# Minibinder variants against a Fido domain-containing protein

The target is a Fido domain-containing protein from Actinomycetota.

Target sequence: MIADEYAIDPRRYAKVLREQHSSRMKGGIYHLTQIVMAYNSNKIEGSQLSSEQTRYIYETRTIAGDDVNVDDIIETVNHFQAFDEMLDQVDEPITAQTMKSCHRTLKHGTADARQDWFAIGDWKRLANAIGDVQTTAPAKVELKITQLLRSVPETMSFEDIVDFHHRFERIHPFQDGNGRVGRLLMFQQCLRNGIMPFVVLDAQKQFYYRGLSEYDDEPGFLRDTFRSFQDAYYDRFAPFVEVLPASGKYT

Starting binder: SEAELELERRLQYRRLLNEYEAIAEELIAKGATEEELDEAYEKFFKKIKEEFKASPFAKKYFKF

A model of the two together, with the target as the first chain:
């Protein structure tokens, strides 16, 4: 069993994130996580926006640069909204409706969302794949999601959250957008269960993909990859959530 | 102790991921092709897999 090595309680990170969200505070962990998560999670899925362009959209509602894809901008703004909706629902159990609502928000207004076959906010209608990996057939998605949700314990461990993410991605229930939905659900599950949240980093996405593909045989790669992201998140934001010395160390 | 050994394994894995990121960034700056980046990843992943198999706790955390 891996011991929790975080000196700052992960529940403190969750508390400060949610408080700063409610107050719309700038410059804190909520503000920066919004930008970092939207940038990385969209970049993993092929967005061409830079980290700085993502920051400008969040902070100013403007875009810098030439030849910017409109859907990239739309999906960035959508990710900010989906992150906020996730924070609003941390205390609620994840349901099939939670997943569908997240998908609807993430894909709203994109070119694909105008197509009937895309099924925005609903389970996929056509088979899909993750590279060469077969996913759940459309006719079986509802059953597999129901089974997945029934398997969730009252309190999830880190390993339970990683397993859930892998199983969700193997089902691949939406026509597109599964990665971003899955990563938002994973962040929510961390907050709900007092586990250090993290952002899956685009710079190291090949380890994330390998971890997913080999999970049945070697689950440790996905687990260790996510642990590394947790440690990076902790280190990056510890200064933003530290409780200043209360009445002093000698008390 | 078991907790200390597991922490060391986590730090080693994190160091390896950071080393790969640095290599990949340098290759991209030099104009590496997608194929060259894939080769660098595969070489580095083999290194990680070898070190992972040497861990005394591997069987505790994997479904084999």
């Amino acid at each position: 069993m891996i011991a929790d090595e975080y000196a700052i309680d992960p529940r403190r990170y969750a508390k400060v994130l949610r408080e700063q969200h409610s107050s719309r505070m700038k410059g804190g962990i909520y503000h920066l996580t919004q930008i970092v998560m939207a940038y990385n999670s969209n970049k993993i899925e092929g967005s061409q926006l830079s980290s700085e362009q993502t920051r400008y959209i969040y902070e100013t509602r403007t875009i810098a640069g030439d030849d910017v894809n409109v859907d990239d901008i739309i999906e960035t703004v959508n990710h900010f909204q989906a992150f906020d909706e996730m924070l609003d629902q941390v205390d609620e159990p994840i349901t099939a409706q939670t997943m569908k609502s997240c998908h609807r928000t993430l894909k709203h207004g994109t070119a694909d969302a105008r197509q009937d076959w895309f099924a925005i906010g609903d389970w996929k209608r056509l088979a899909n794949a993750i590279g060469d990996v077969q996913t759940t057939a459309p006719a079986k998605v509802e059953l597999k999601i129901t089974q997945l949700l029934r398997s969730v314990p009252e309190t999830m461990s880190f390993e339970d959250i990683v397993d859930f993410h892998h199983r969700f991605e193997r089902i691949h229930p939406f026509q597109d957008g599964n990665g971003r939905v899955g990563r938002l659900l994973m962040f929510q599950q961390c907050l709900r269960n007092g586990i250090m949240p993290f952002v899956v980093l685009d710079a190291q996405k090949q380890f994330y993909y390998r971890g997913l593909s080999e999970y049945d045989d070697e689950p440790g790669f996905l687990r260790d990859t996510f642990r590394s992201f947790q440690d990076a998140y902790y280190d990056r934001f510890a200064p933003f959530v530290e409780v200043l010395p209360a009445s002093g160390k000698y008390t | 102790s078991e907790a200390e050994l597991e922490l060391e394994r986590r730090l080693q894995y994190r160091r390896l991921l950071n080393e790969y990121e640095a290599i990949a960034e340098e290759l991209i700056a030099k104009g590496a092709t997608e194929e060259e980046l894939d080769e660098a990843y595969e070489k580095f992943f083999k290194k990680i897999k070898e070190e992972f198999k040497a861990s005394p706790f591997a069987k505790k955390y994997f479904k084999f």

All structures and outcomes here come from computation rather than measurement.

## The patch around target F207

Is the L17S/Y61Q variant worse at binding than the starting design, our first template? Binder L17 rests against target Q204 and F207, while Y61 grazes target G220.

Yes, it is predicted to be worse, and the template stays. The variant cannot be placed reliably, but serine probably offers too little nonpolar surface to replace leucine.

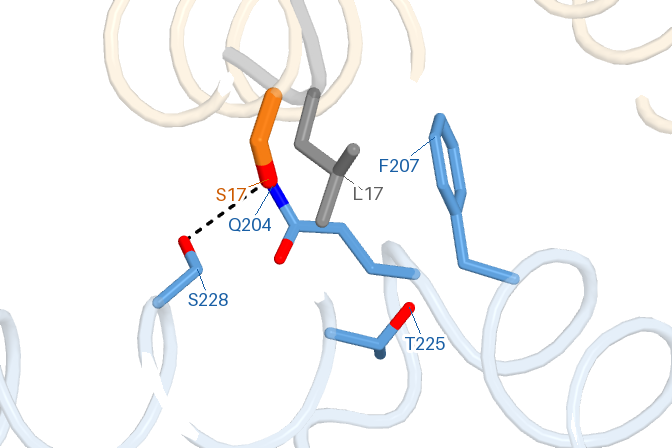
L17S beside target Q204, F207, T225 and S228, with the old side chain gray, the new one orange and target residues blue. Only one of the repeated predictions is pictured each time, with dashes for its possible hydrogen bonds; the text follows the consensus of the predictions, so the two can differ.

What outcome is expected for I48D/F64Y? Binder I48 leans on target F207, and F64 makes no lasting contact.

Binding is likely impaired. No dependable pose emerges, though placing a charged aspartate against an aromatic ring is a plausible cost.

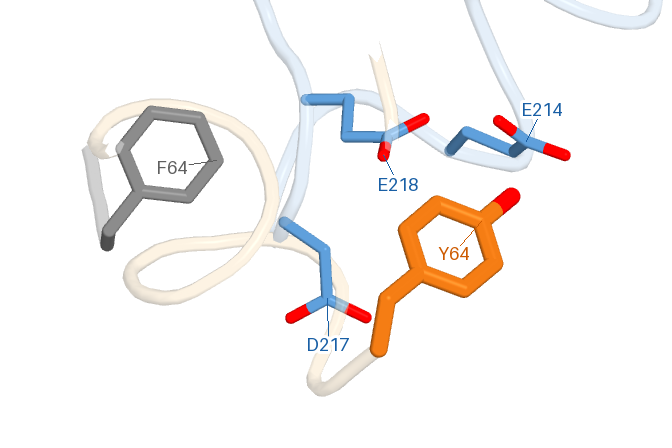
F64Y laid onto the template's pose, near target E214, D217 and E218.

Should we expect A24N/Y41F to boost binding? Binder A24 has no steady partner. Y41 lies against target Q206, F207 and R210 and hydrogen-bonds to the Q206 backbone.

Yes, a large boost is predicted, and this variant becomes the template. F41 keeps the packing, N24 brushes target Q206, and binder Y61 settles onto target G220 and F221, hydrogen-bonding to D224. The hydroxyl at 41 seems dispensable, though neither edit can take sole credit.

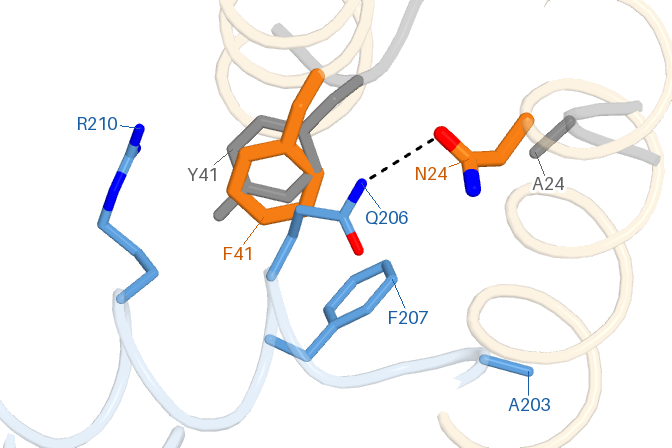
Y41F and A24N with target A203, Q206, F207 and R210.

Does Y20A/K49N leave affinity intact? Binder Y20 covers target F207, while K49 touches target F221 and forms salt bridges with E214 and E218.

No, predicted affinity drops sharply. A20 still reaches target F207, but binder F41 loses it, and N49 trades its old contacts for a hydrogen bond to target R210. Thinner packing and lost charge pairing may both contribute.

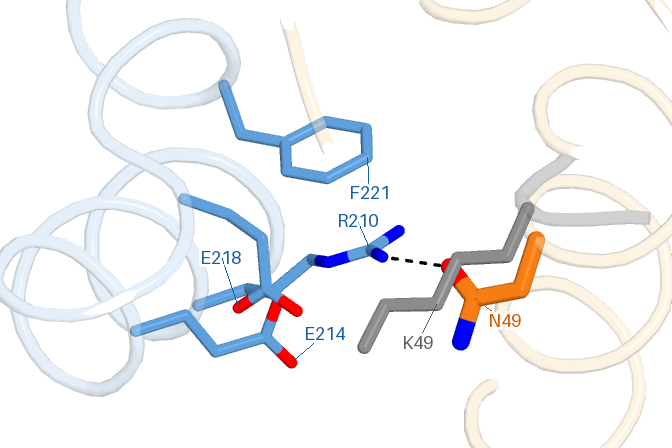
K49N with target R210, E214, E218 and F221.

## The helix 1 arginines and the aromatic contacts

After R9A/R10F, does binding go down? Binder R9 pairs with target D224. R10 pairs with target E5 and lies against the like-charged R227.

Yes, it is predicted to fall a long way, with no trustworthy pose. Losing the salt bridges probably outweighs any relief from repulsion.

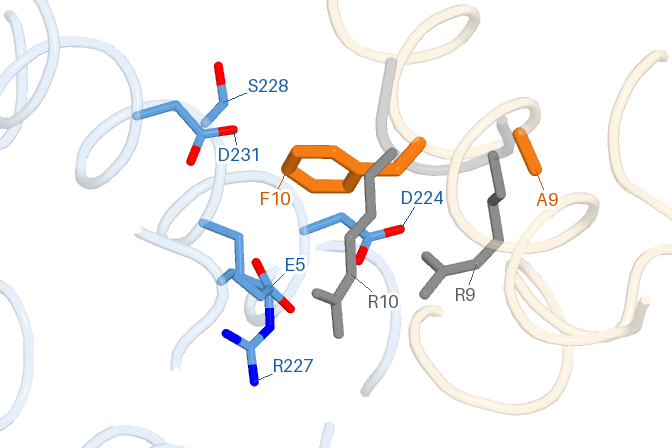
R10F and R9A laid onto the template's pose, near target E5, D224, R227 and D231.

If you tried R9K/F41V, what would you anticipate? Binder R9 bridges to target D224, and F41 spans target Q206, F207 and R210.

A steep decline is predicted, and the binder's placement is uncertain. Lysine keeps the charge, so suspicion falls on the missing ring at 41, although lysine's shorter reach could also matter.

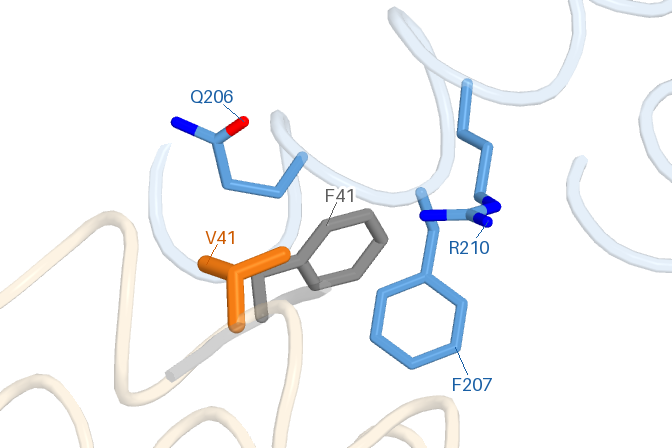
F41V with target Q206, F207 and R210.

Is R14E/F62Q worse at binding than the template? Binder R14 touches target S228 and D231 and pairs with D235, while F62 sits on target E218 and F221.

Yes, it is computed to be much worse. E14 loses the salt bridge and brings a negative charge close to target D231, and Q62 only skims target D217. Repulsion and lost aromatic packing are both likely costs.

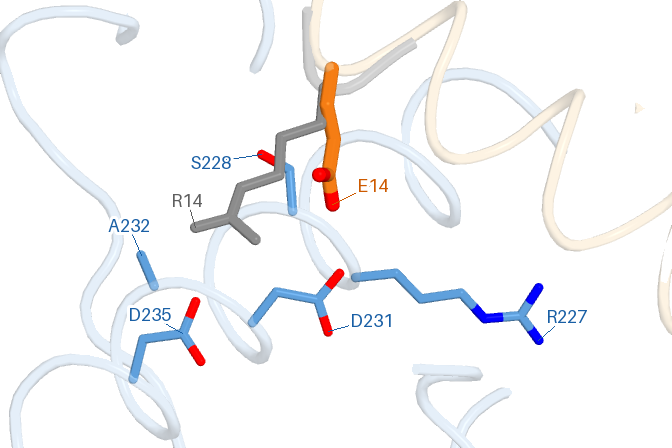
R14E with target S228, D231 and D235.

What is the expected outcome of F41N/Y61F? Binder F41 contacts target Q206, F207 and R210. Y61 lies along target G220, F221 and D224, hydrogen-bonding to the last.

Binding is expected to be severely impaired. N41 retains only target Q206, and F61 loses target D224. A small polar residue probably covers the patch at 41 poorly, and phenylalanine lacks the hydroxyl that bonded at 61.

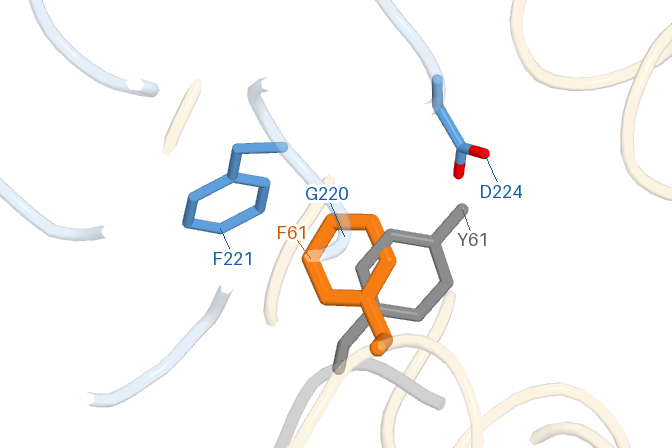
Y61F with target G220, F221 and D224.

Should R14N/L17W strengthen binding? Binder R14 holds the salt bridge to target D235, and L17 nestles among target Q204, F207 and T225.

No, expect a large decline. N14 hydrogen-bonds to target S228 but gives up the bridge. W17 additionally reaches target S228 and F229, yet binder N18 and E21 lose contacts with target Q204, suggesting that the bulky ring displaces its neighbors.

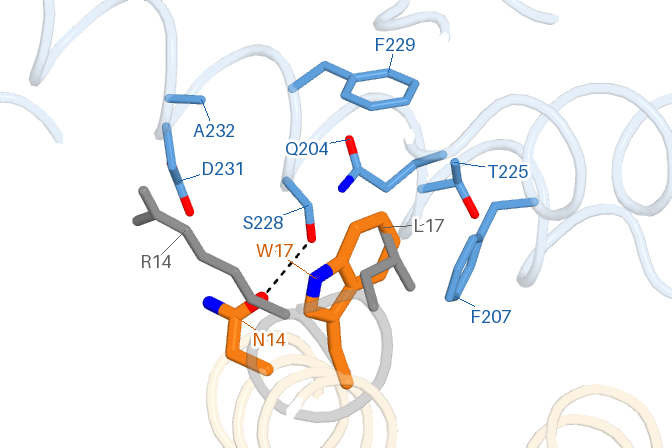
L17W and R14N with target Q204, F207, S228, F229 and D231.

## Helix 2 and the tail

Does affinity survive E42W/F45V? Binder E42 pairs with target R210, and F45 fits against target F207, R210 and F221.

No, modelled affinity falls heavily. With no reliable pose, the reason is an inference: tryptophan cannot form the salt bridge, and valine is probably too short to span the target's rings.

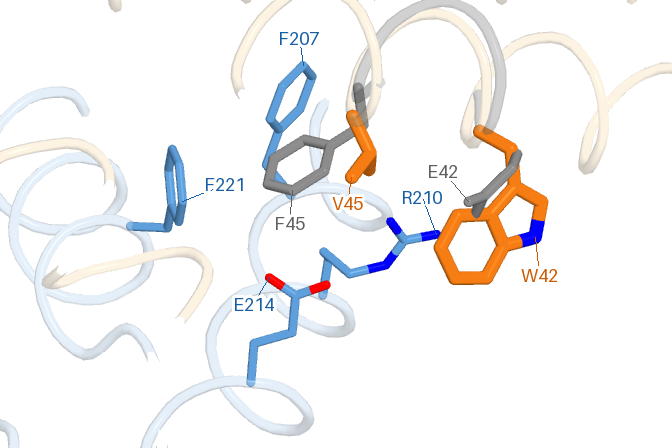
F45V and E42W laid onto the template's pose, near target F207, R210, E214 and F221.

Does binding weaken after F45K/K60D? Binder F45 contacts target F207, R210 and F221, whereas K60 only grazes target G220.

Yes, it is predicted to weaken greatly. Neither new residue holds a contact, the binder shifts, and its E42 loses target R210. A charge replacing the well-packed ring at 45 is the likelier cause.

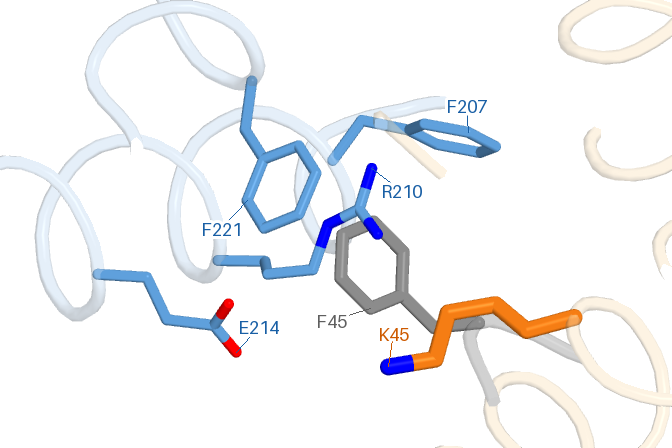
F45K with target F207, R210, E214 and F221.

What would you anticipate from Y20A/K63E? Binder Y20 rests on target F207, while K63 touches target D217 and hydrogen-bonds to the D216 backbone.

The prediction is a decline. A20 still meets target F207, but E63 has no stable contact, perhaps because this acidic stretch of the target repels it. Both rounds with Y20A lose ground, hinting that size matters at 20.

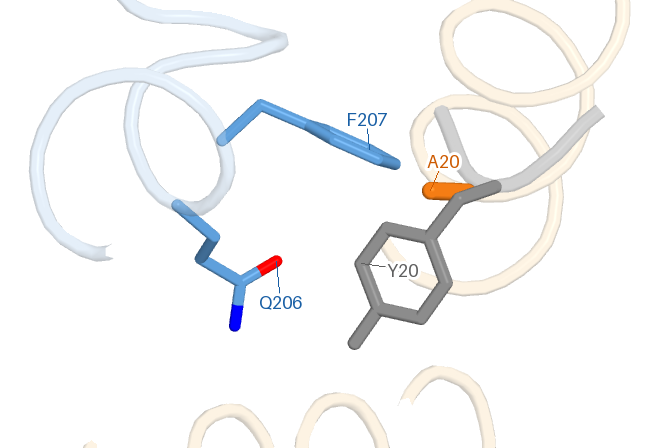
Y20A with target Q206 and F207.

## The nonpolar center and its rim

Is L16Y/Y20M worse at binding than the template? Binder L16 just reaches target F207, and Y20 presses against it.

No, it is predicted to be better and becomes the template. Y16 and M20 make much the same contacts as before, while binder F62 gains target G220 and binder K63 gains target E218. Other contacts disappear, so the cause is unclear, though flexible methionine may fit the ring well.

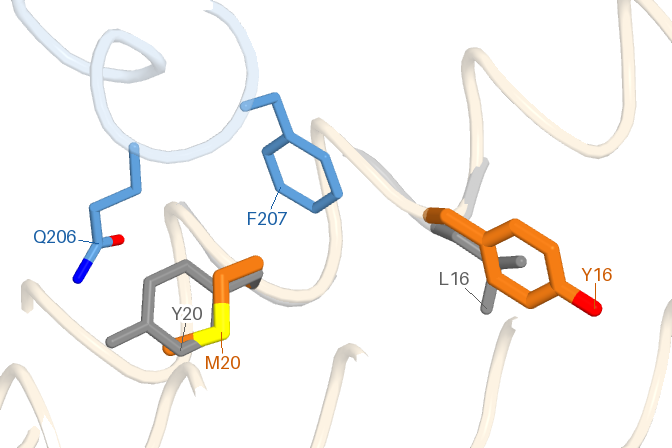
Y20M and L16Y with target Q206 and F207.

How is L17A/N24S expected to compare with this template? Binder L17 touches target Q204 and F207, and N24 now hydrogen-bonds to target Q206.

Binding is expected to be greatly impaired, and no credible pose is found. Both side chains shrink, plausibly leaving a gap at 17 and putting the hydrogen bond out of reach.

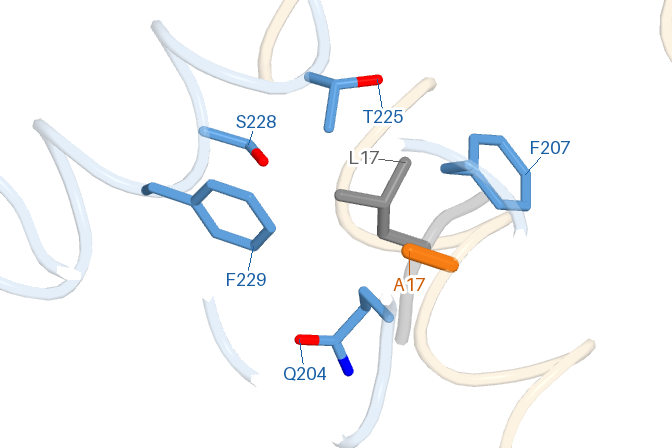
L17A with target Q204, F207, T225 and F229.

Should we expect a boost from L17F/F52V? Binder L17 sits against target Q204 and F207, and F52 against target F221.

No, expect a decline. F17 adds target T225, S228 and F229, but V52 loses its contact and binder R14 stops packing against target S228 and D231. As with tryptophan, a ring at 17 may disturb its neighbors.

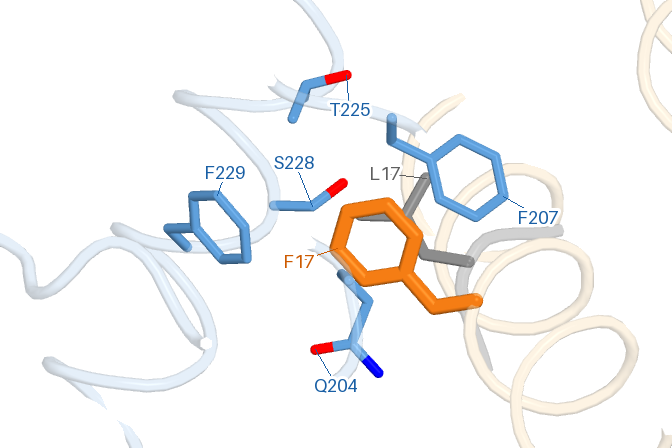
L17F with target Q204, F207, T225, S228 and F229.

Does F52I/K60D leave affinity unchanged? Binder F52 touches target F221, and K60 has no regular partner.

No, predicted affinity increases, and this becomes the template. Neither new residue steadily touches the target, so contacts do not explain the gain. It does suggest that F45K and L17F drove the losses in their rounds.

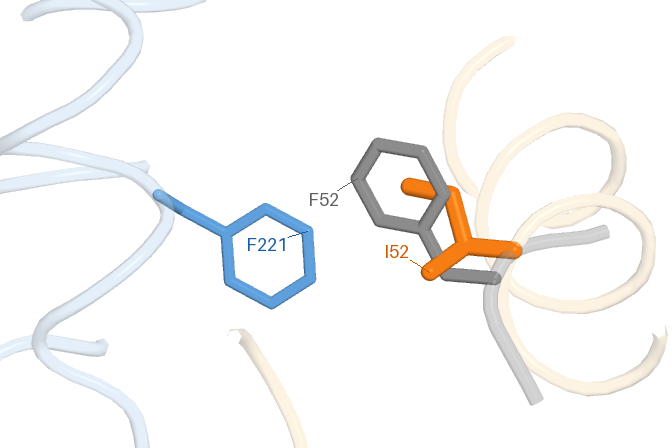
F52I with target F221.

After R9D/E42D, does binding go down? Binder R9 pairs with target D224, and E42 with target R210.

Yes, computed binding goes down, and the template stays. D42 keeps its salt bridge, whereas D9 faces the like charge of target D224, making that reversal the more probable cause.

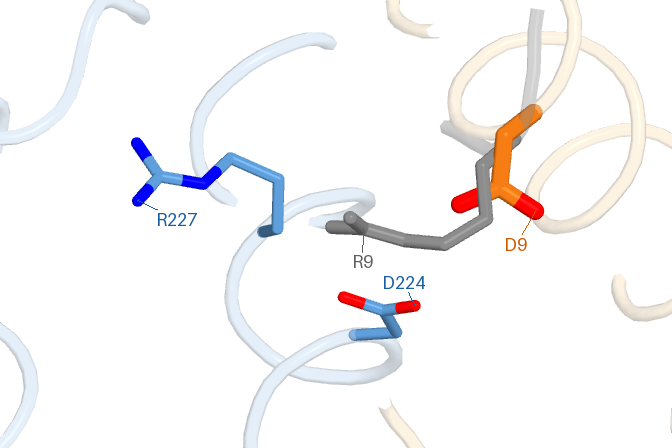
R9D with target D224 and R227.

## The whole interface

The best design carries L16Y/Y20M/A24N/Y41F/F52I/K60D. It is predicted to bind far better than the start, with a confidently modelled interface.

Final binder: SEAELELERRLQYRRYLNEMEAINEELIAKGATEEELDEAFEKFFKKIKEEIKASPFAKDYFKF

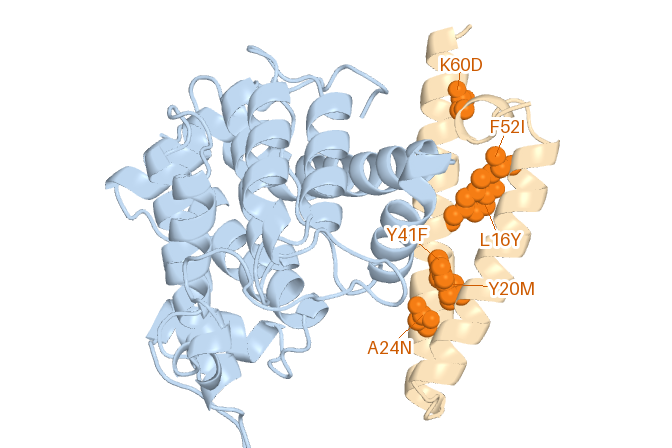
The final complex, with the target pale blue, the binder pale orange and side chains that differ from the start as orange spheres.

The predictions favor a nonpolar cover over target F207 and F221: phenylalanines at binder positions 41 and 45, supported by Y13, L17, M20 and I48. Leucine appears to suit 17, since variants with smaller or aromatic residues there all fare worse. Because edits come in pairs, each single-position preference remains an inference.

Around that center, the predictions favor complementary charges, with binder R9, R14, E42 and K49 facing target D224, D235, R210 and E214, respectively. They also favor keeping binder N18, E21 and N24 as hydrogen-bond partners for target Q204 and Q206, along with the aromatic Y61 and F62 in the binder's tail. They argue against small or polar residues at 41, 45 and 48, alanine at 20, and acidic residues at 9 or 14.